Side-chain changes in a minibinder against a Bacillaceae phosphoesterase

The target was the putative phosphoesterase SAMN05192534_11034 from Bacillaceae, or possibly one domain of it, and the binder was a helical miniprotein of 67 residues.

Target sequence: MKYGIACFPSKPLQDKANRLRKRYDTHYSKIPPHITLKPPYTVEESEWKVKRNHIRTIAAHTPPFPVTAYKVDTFHPKENKIFFKIKQHETLQSLYEALNEDKSQKEKAEFTPHITIGQDLQDDEHFDVLGRLNMKDIHYEETIDRIHWLYQLEDGTWTVYETFLLGKEE

Starting binder: MSDEEKKKIYFEQFKKLMSEQGLSEEQLKDNLRFMLDYAAKKGVTLDSSPEAMYKAMKIYVRRILKN

The site on the target ran along a helical stretch carrying acidic D123, D124 and D128, hydrophobic F127, L130 and M135, and also G131 and N134. Beside it lay a strand with K71, D73 and T74, and loops with H76 and D137. Every residue numbered 70 or higher below is the target's, and the rest are the binder's.

All structures and all effects on binding were computed rather than measured. Each mutant was made from, and compared with, the best design up to that point, called the baseline.

For the L65→G mutant, predicted affinity declined. L65, on the binder's third helix, had rested against target M135, whereas glycine made no lasting contact. The hydrogen bond from binder N31 to the G131 backbone also went. New hydrogen bonds elsewhere apparently did not make up for the lost hydrophobic cover.

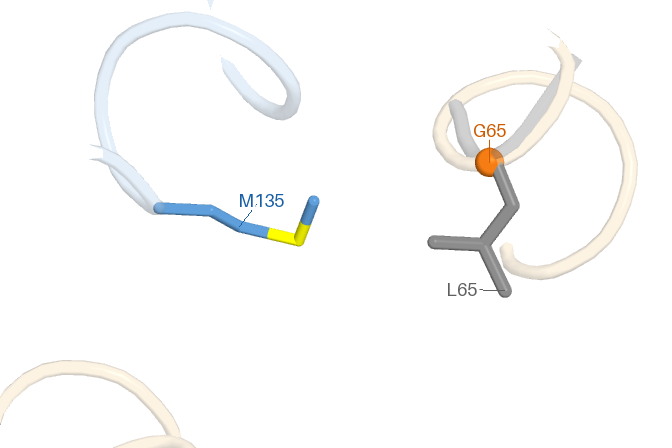
L65→G near target M135, with the old side chain in gray, the new one in orange and the target in blue. Each close-up shows one of several predicted models, with close polar atoms joined by dashes; the text counts only contacts that most of the models share.

With Y38→V, modelled binding deteriorated sharply relative to the baseline. Y38, on the second helix, had packed against target F127. The mutant could not be placed on the target with confidence, so its contacts are unknown, but valine may be too short to replace the ring.

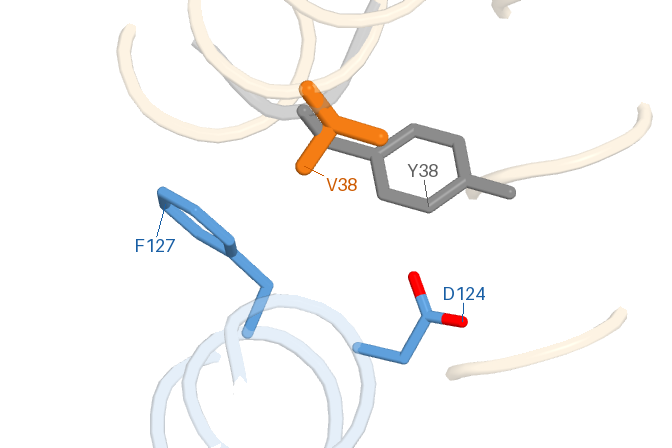
Y38→V beside target D124 and F127.

Modelling suggested that, upon F34→I + K41→A, the binder retained about the same affinity. I34 kept the contacts with target L130 and N134 but not those with D73 and T74. A41 exchanged H76 packing and a D123 salt bridge for contact with F127. The changes may each have been mild or may have offset one another, and neither was carried forward.

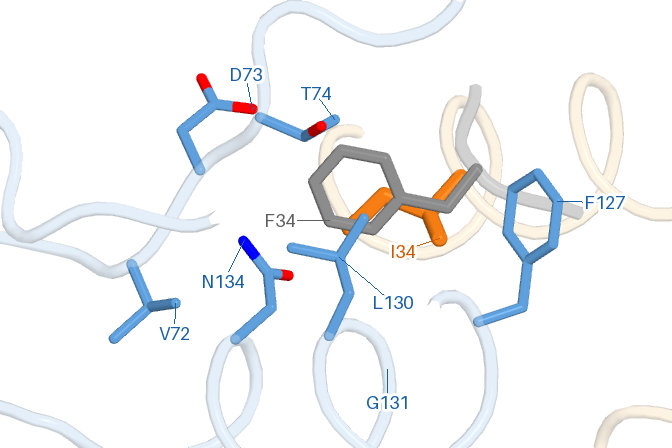
F34→I among target D73, T74, L130, N134 and their neighbours.

For D37→L, predicted affinity improved, and this mutant became the baseline. The aspartate had lain against target H76 and F127. Leucine kept only the F127 contact, while binder R63 gained packing against D124. A nonpolar side chain probably suits the phenyl ring better, and removing a negative charge near an acidic patch may also have helped.

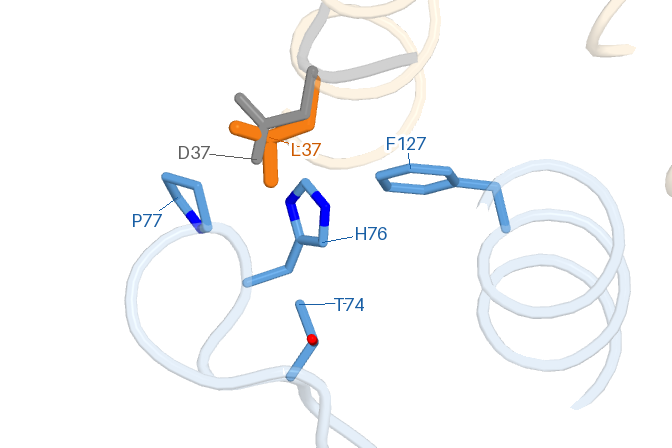
D37→L with target T74, H76, P77 and F127.

Relative to that baseline, Y38→I made computed binding much worse. Isoleucine still touched target F127, but the salt bridge from binder K42 to D124 disappeared, as did the N31 bond to G131. Together with the valine result, this suggests that a beta-branched aliphatic residue is a poor substitute for an aromatic one in this helix.

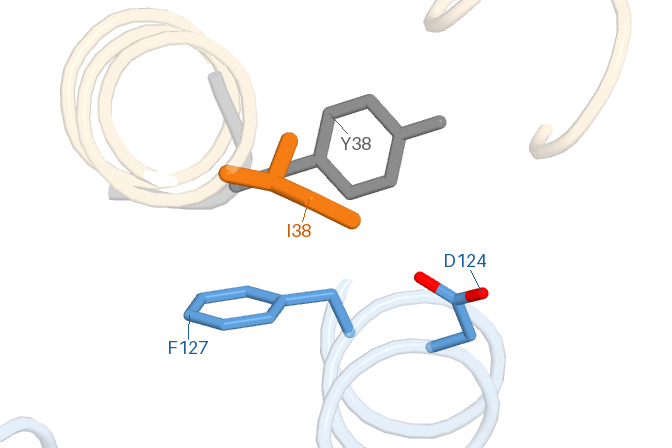
Y38→I beside target D124 and F127.

Modelling indicated that K42→M cost the binder affinity. The lysine had formed a salt bridge with target D124, and methionine found no stable partner. Since the two side chains are of similar length, the positive charge was probably what mattered.

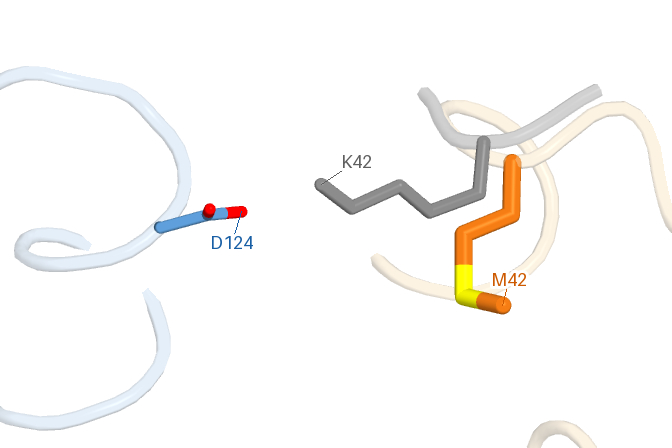
K42→M near target D124.

For Q21→Y + E26→L, predicted affinity fell steeply. Q21 had only grazed target M135, and tyrosine made no consistent contact. L26 brushed K71, where glutamate had made a salt bridge, and binder Q27 and N31 each lost a hydrogen bond to the target backbone. The missing charge pair is a plausible cause, but neither change was tested alone.

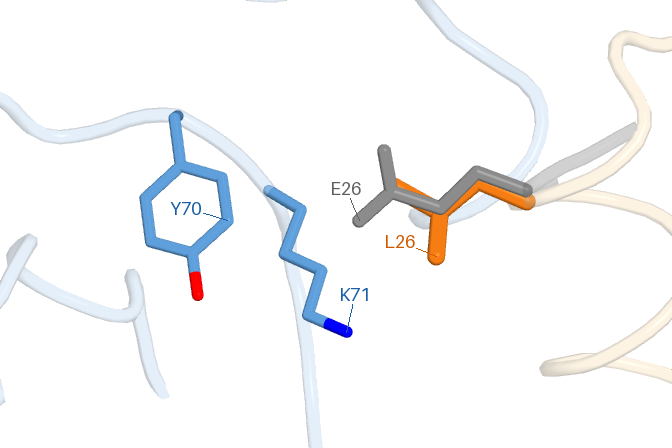
E26→L next to target Y70 and K71.

With R33→Y, modelled binding dropped far below the baseline. Arginine had paired with target D73, despite sitting close to the like charge of K71. Tyrosine only skimmed H76, and binder F34 lost its D73 contact too. The salt bridge seems to have been worth more than any relief from repulsion.

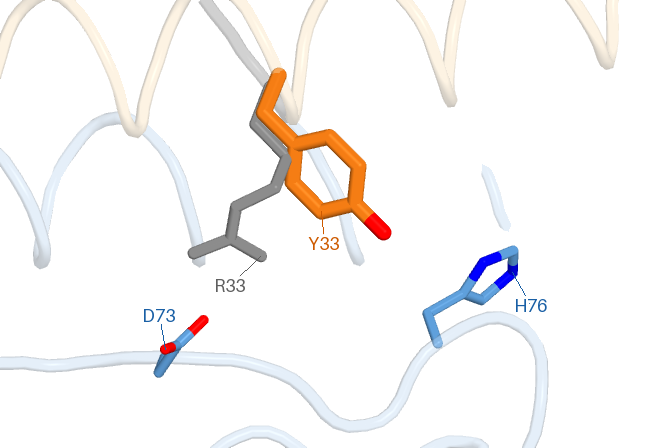
R33→Y with target D73 and H76.

Upon D30→A, the binder was predicted to lose a great deal of affinity. The salt bridge from D30 to target K71 gave way to a faint contact with N134, and binder E26 lost its own bridge to K71 as well. The two acids may work together to hold that lysine in position.

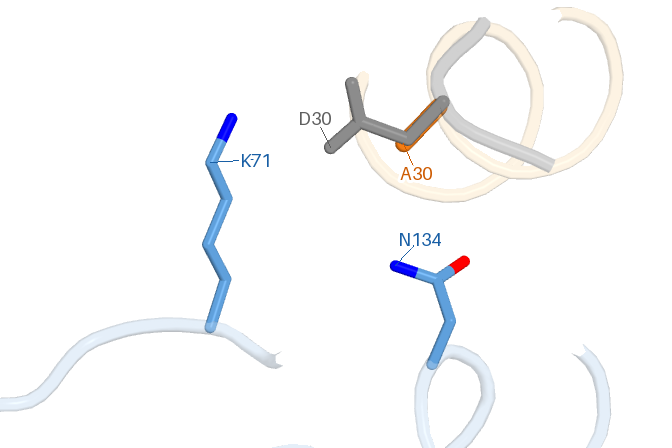
D30→A with target K71 and N134.

For M35→F, computed affinity rose, and the change joined L37 in the baseline. Neither side chain made steady contact with the target, so direct contacts do not explain the gain. Elsewhere, binder Y38 gained a hydrogen bond to D124, and Q27 and N31 added contacts with N134, although Q27 lost its bond to M135 and R63 lost some packing. Phenylalanine may have adjusted how the second helix sat within the binder.

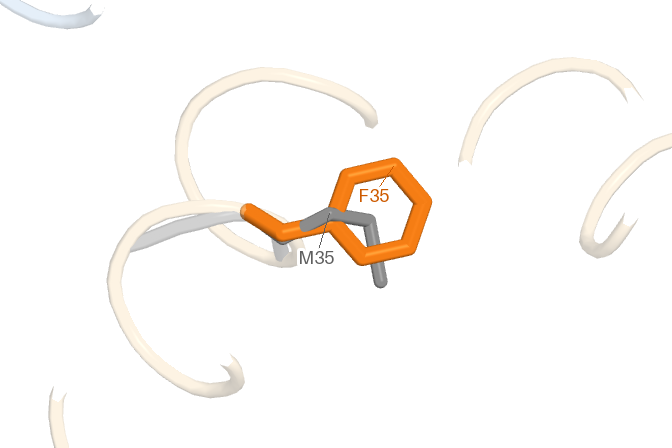
M35→F, with no target residue close enough to be drawn.

Against the updated baseline, R33→W weakened predicted binding. The salt bridge to target D73 was lost, and tryptophan settled on no target residue. As with tyrosine, an aromatic ring apparently could not stand in for the charge pair.

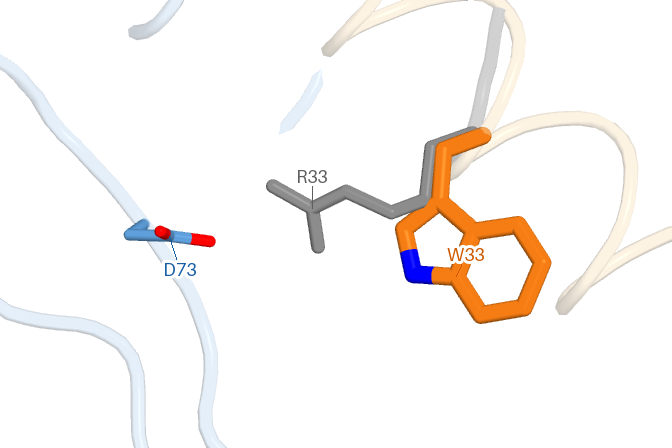
R33→W near target D73.

Modelling suggested a large loss of affinity upon I64→Y. Isoleucine had sat against target G131, where the absence of a side chain allows a close approach. Tyrosine instead reached D124, F127 and D128 and hydrogen-bonded to D124, while binder M18 came off M135 and Q27 lost its bonds to N134. The extra bulk probably gained contacts at one end of the site by disturbing the other.

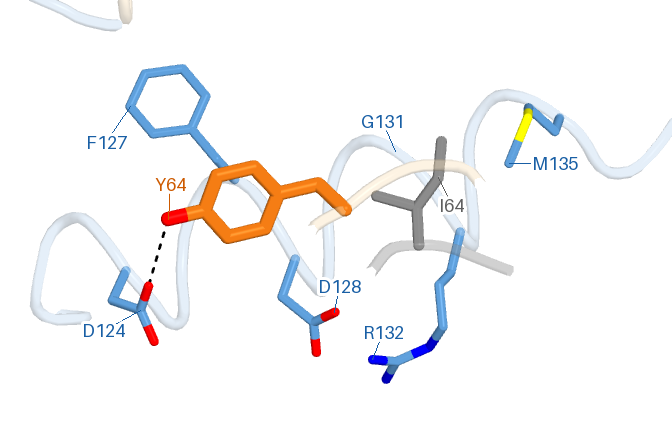
I64→Y with target D124, F127, D128, G131, R132 and M135.

For R63→W, predicted affinity declined. Tryptophan lay against target D124, F127 and D128 but could not keep arginine's salt bridge to D128. The M18 contact with M135 and the N31 bond to G131 were also lost. This acidic surface appears to prefer a complementary charge to broader packing.

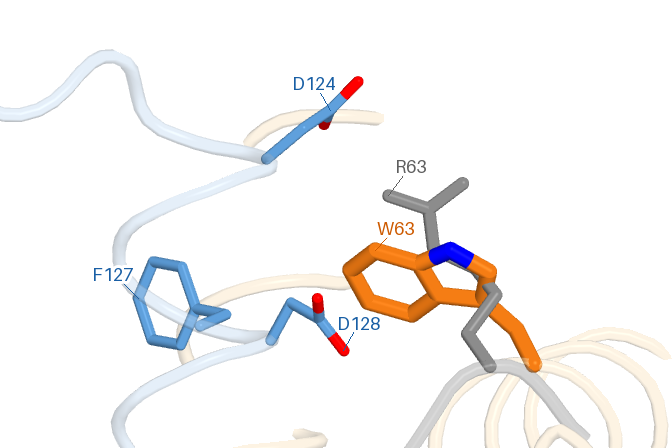
R63→W beside target D124, F127 and D128.

With D30→T, computed binding deteriorated greatly relative to the baseline. Threonine packed against target N134, but both D30's and E26's bridges to K71 were gone, just as with alanine. A small polar group was evidently not enough, which points to the negative charge.

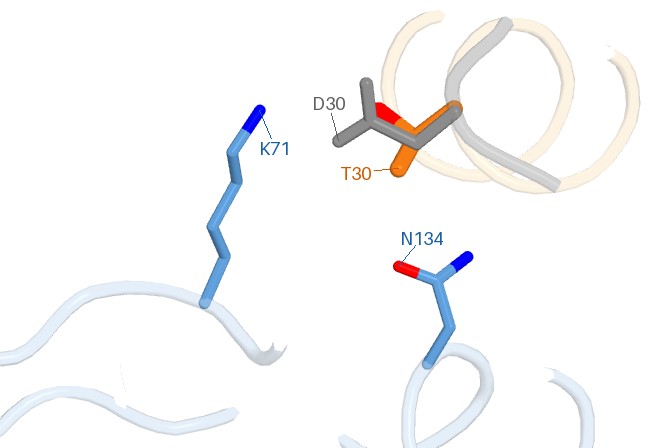
D30→T with target K71 and N134.

Upon L23→F, the modelled binder lost much of its affinity. This loop position touched target M135 both before and after, but Q27 and N31 each gave up a contact with N134, and the R63 bridge to D128 broke. The larger ring may have shifted the binder on the site.

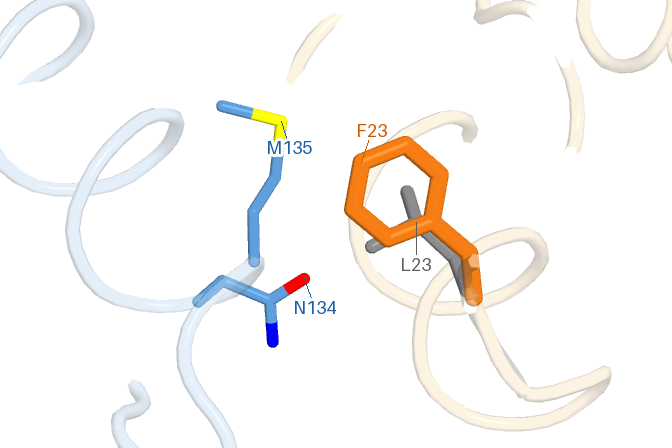
L23→F next to target N134 and M135.

For M18→G, predicted affinity dropped sharply. M18, on the first helix, had helped cover target M135, and glycine offered nothing in its place. Binder N31 also lost its bond to G131 and its packing against N134. Both the missing side chain and glycine's tendency to loosen helices could have contributed.

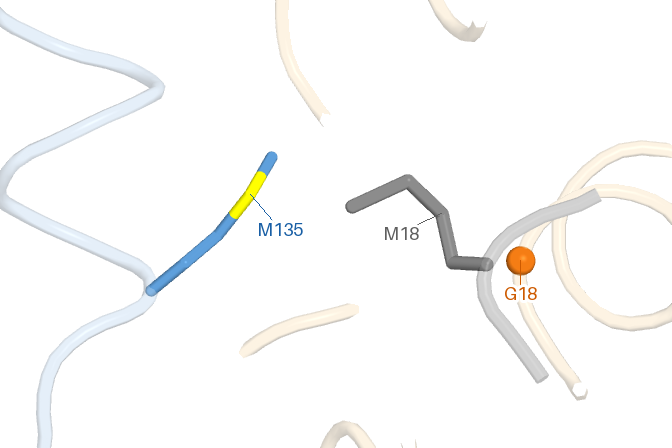
M18→G near target M135.

With D30→H + R33→K, computed binding was far poorer than the baseline's. The original residues had bridged to target K71 and D73, respectively, and no reliable bound arrangement emerged for the mutant. Losing the acid at position 30 fits the earlier results, but whether lysine alone could serve at 33 remained open.

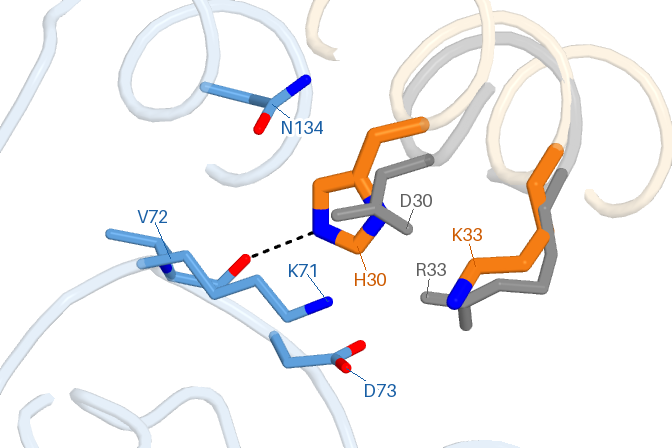
D30→H + R33→K with target K71, V72, D73 and N134.

Modelling suggested that Q27→Y reduced affinity severely. Glutamine had hydrogen-bonded to target D137 and the N134 backbone. The mutant's placement was too uncertain to read contacts from, but a bulky phenol is unlikely to reproduce the geometry of a slim amide that both donates and accepts hydrogen bonds.

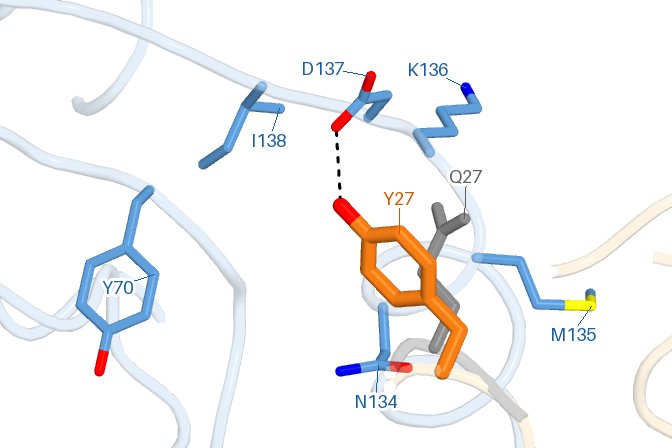
Q27→Y among target Y70, N134, M135, D137 and their neighbours.

For Y38→W + K41→R, predicted affinity improved, and both changes entered the baseline. W38 preserved the hydrogen bond to target D124 and the packing against F127. K41 had by then been touching only H76, whereas arginine also packed against D123 and formed a salt bridge with it. Binder R63 regained packing against D124 and D128. The larger ring and arginine's reach could both have helped, and their effects were not separated.

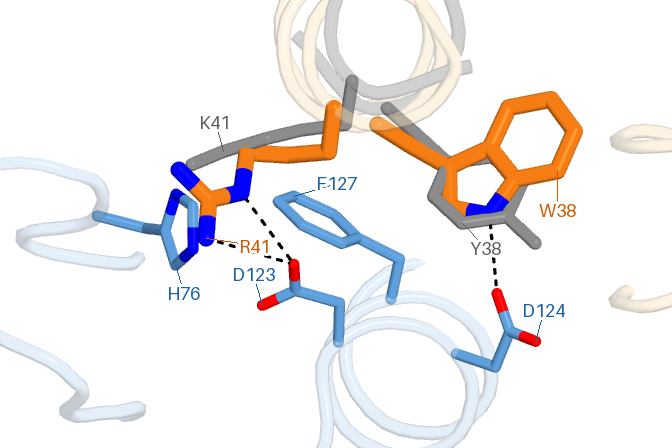
Y38→W + K41→R with target H76, D123, D124 and F127.

The best design overall carried D37→L + M35→F + Y38→W + K41→R. It was predicted to bind far better than the starting binder, and its interface was modelled with confidence.

Final binder: MSDEEKKKIYFEQFKKLMSEQGLSEEQLKDNLRFFLLWAARKGVTLDSSPEAMYKAMKIYVRRILKN

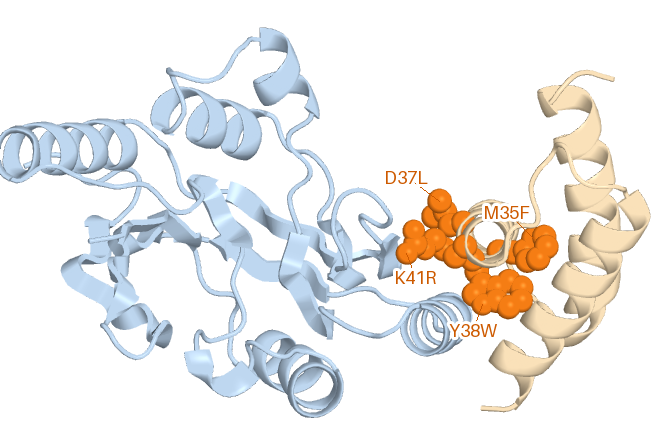
The whole final complex, with the target in pale blue, the binder in pale orange and the side chains that differ from the start as orange spheres.

Taken together, the predictions favored a binder that matched the target's charges patch by patch. Basic side chains at binder positions 41, 42 and 63 faced D123, D124 and D128, arginine at 33 faced D73, and acids at 26 and 30 faced K71. The evidence was clearest for D30, R33, K42 and R63, each of which was changed on its own.

Around target F127, they favored leucine at 37 and an aromatic residue at 38 that could also hydrogen-bond to D124, with phenylalanine at 35 probably helping indirectly. Around M135, they favored cover from M18, L23 and L65. The rest of the interface relied on a close fit, with I64 against G131, the amides of Q27 and N31 bonding to the target backbone, and a hydrophobic residue at 34 against L130.

The changes to avoid, by these predictions, were neutralizing the charges at 30, 33, 42 or 63, cutting the residues around M135 back to glycine, putting valine or isoleucine at 38, and introducing aromatic rings at 23, 27 or 64, even where the ring made new contacts of its own.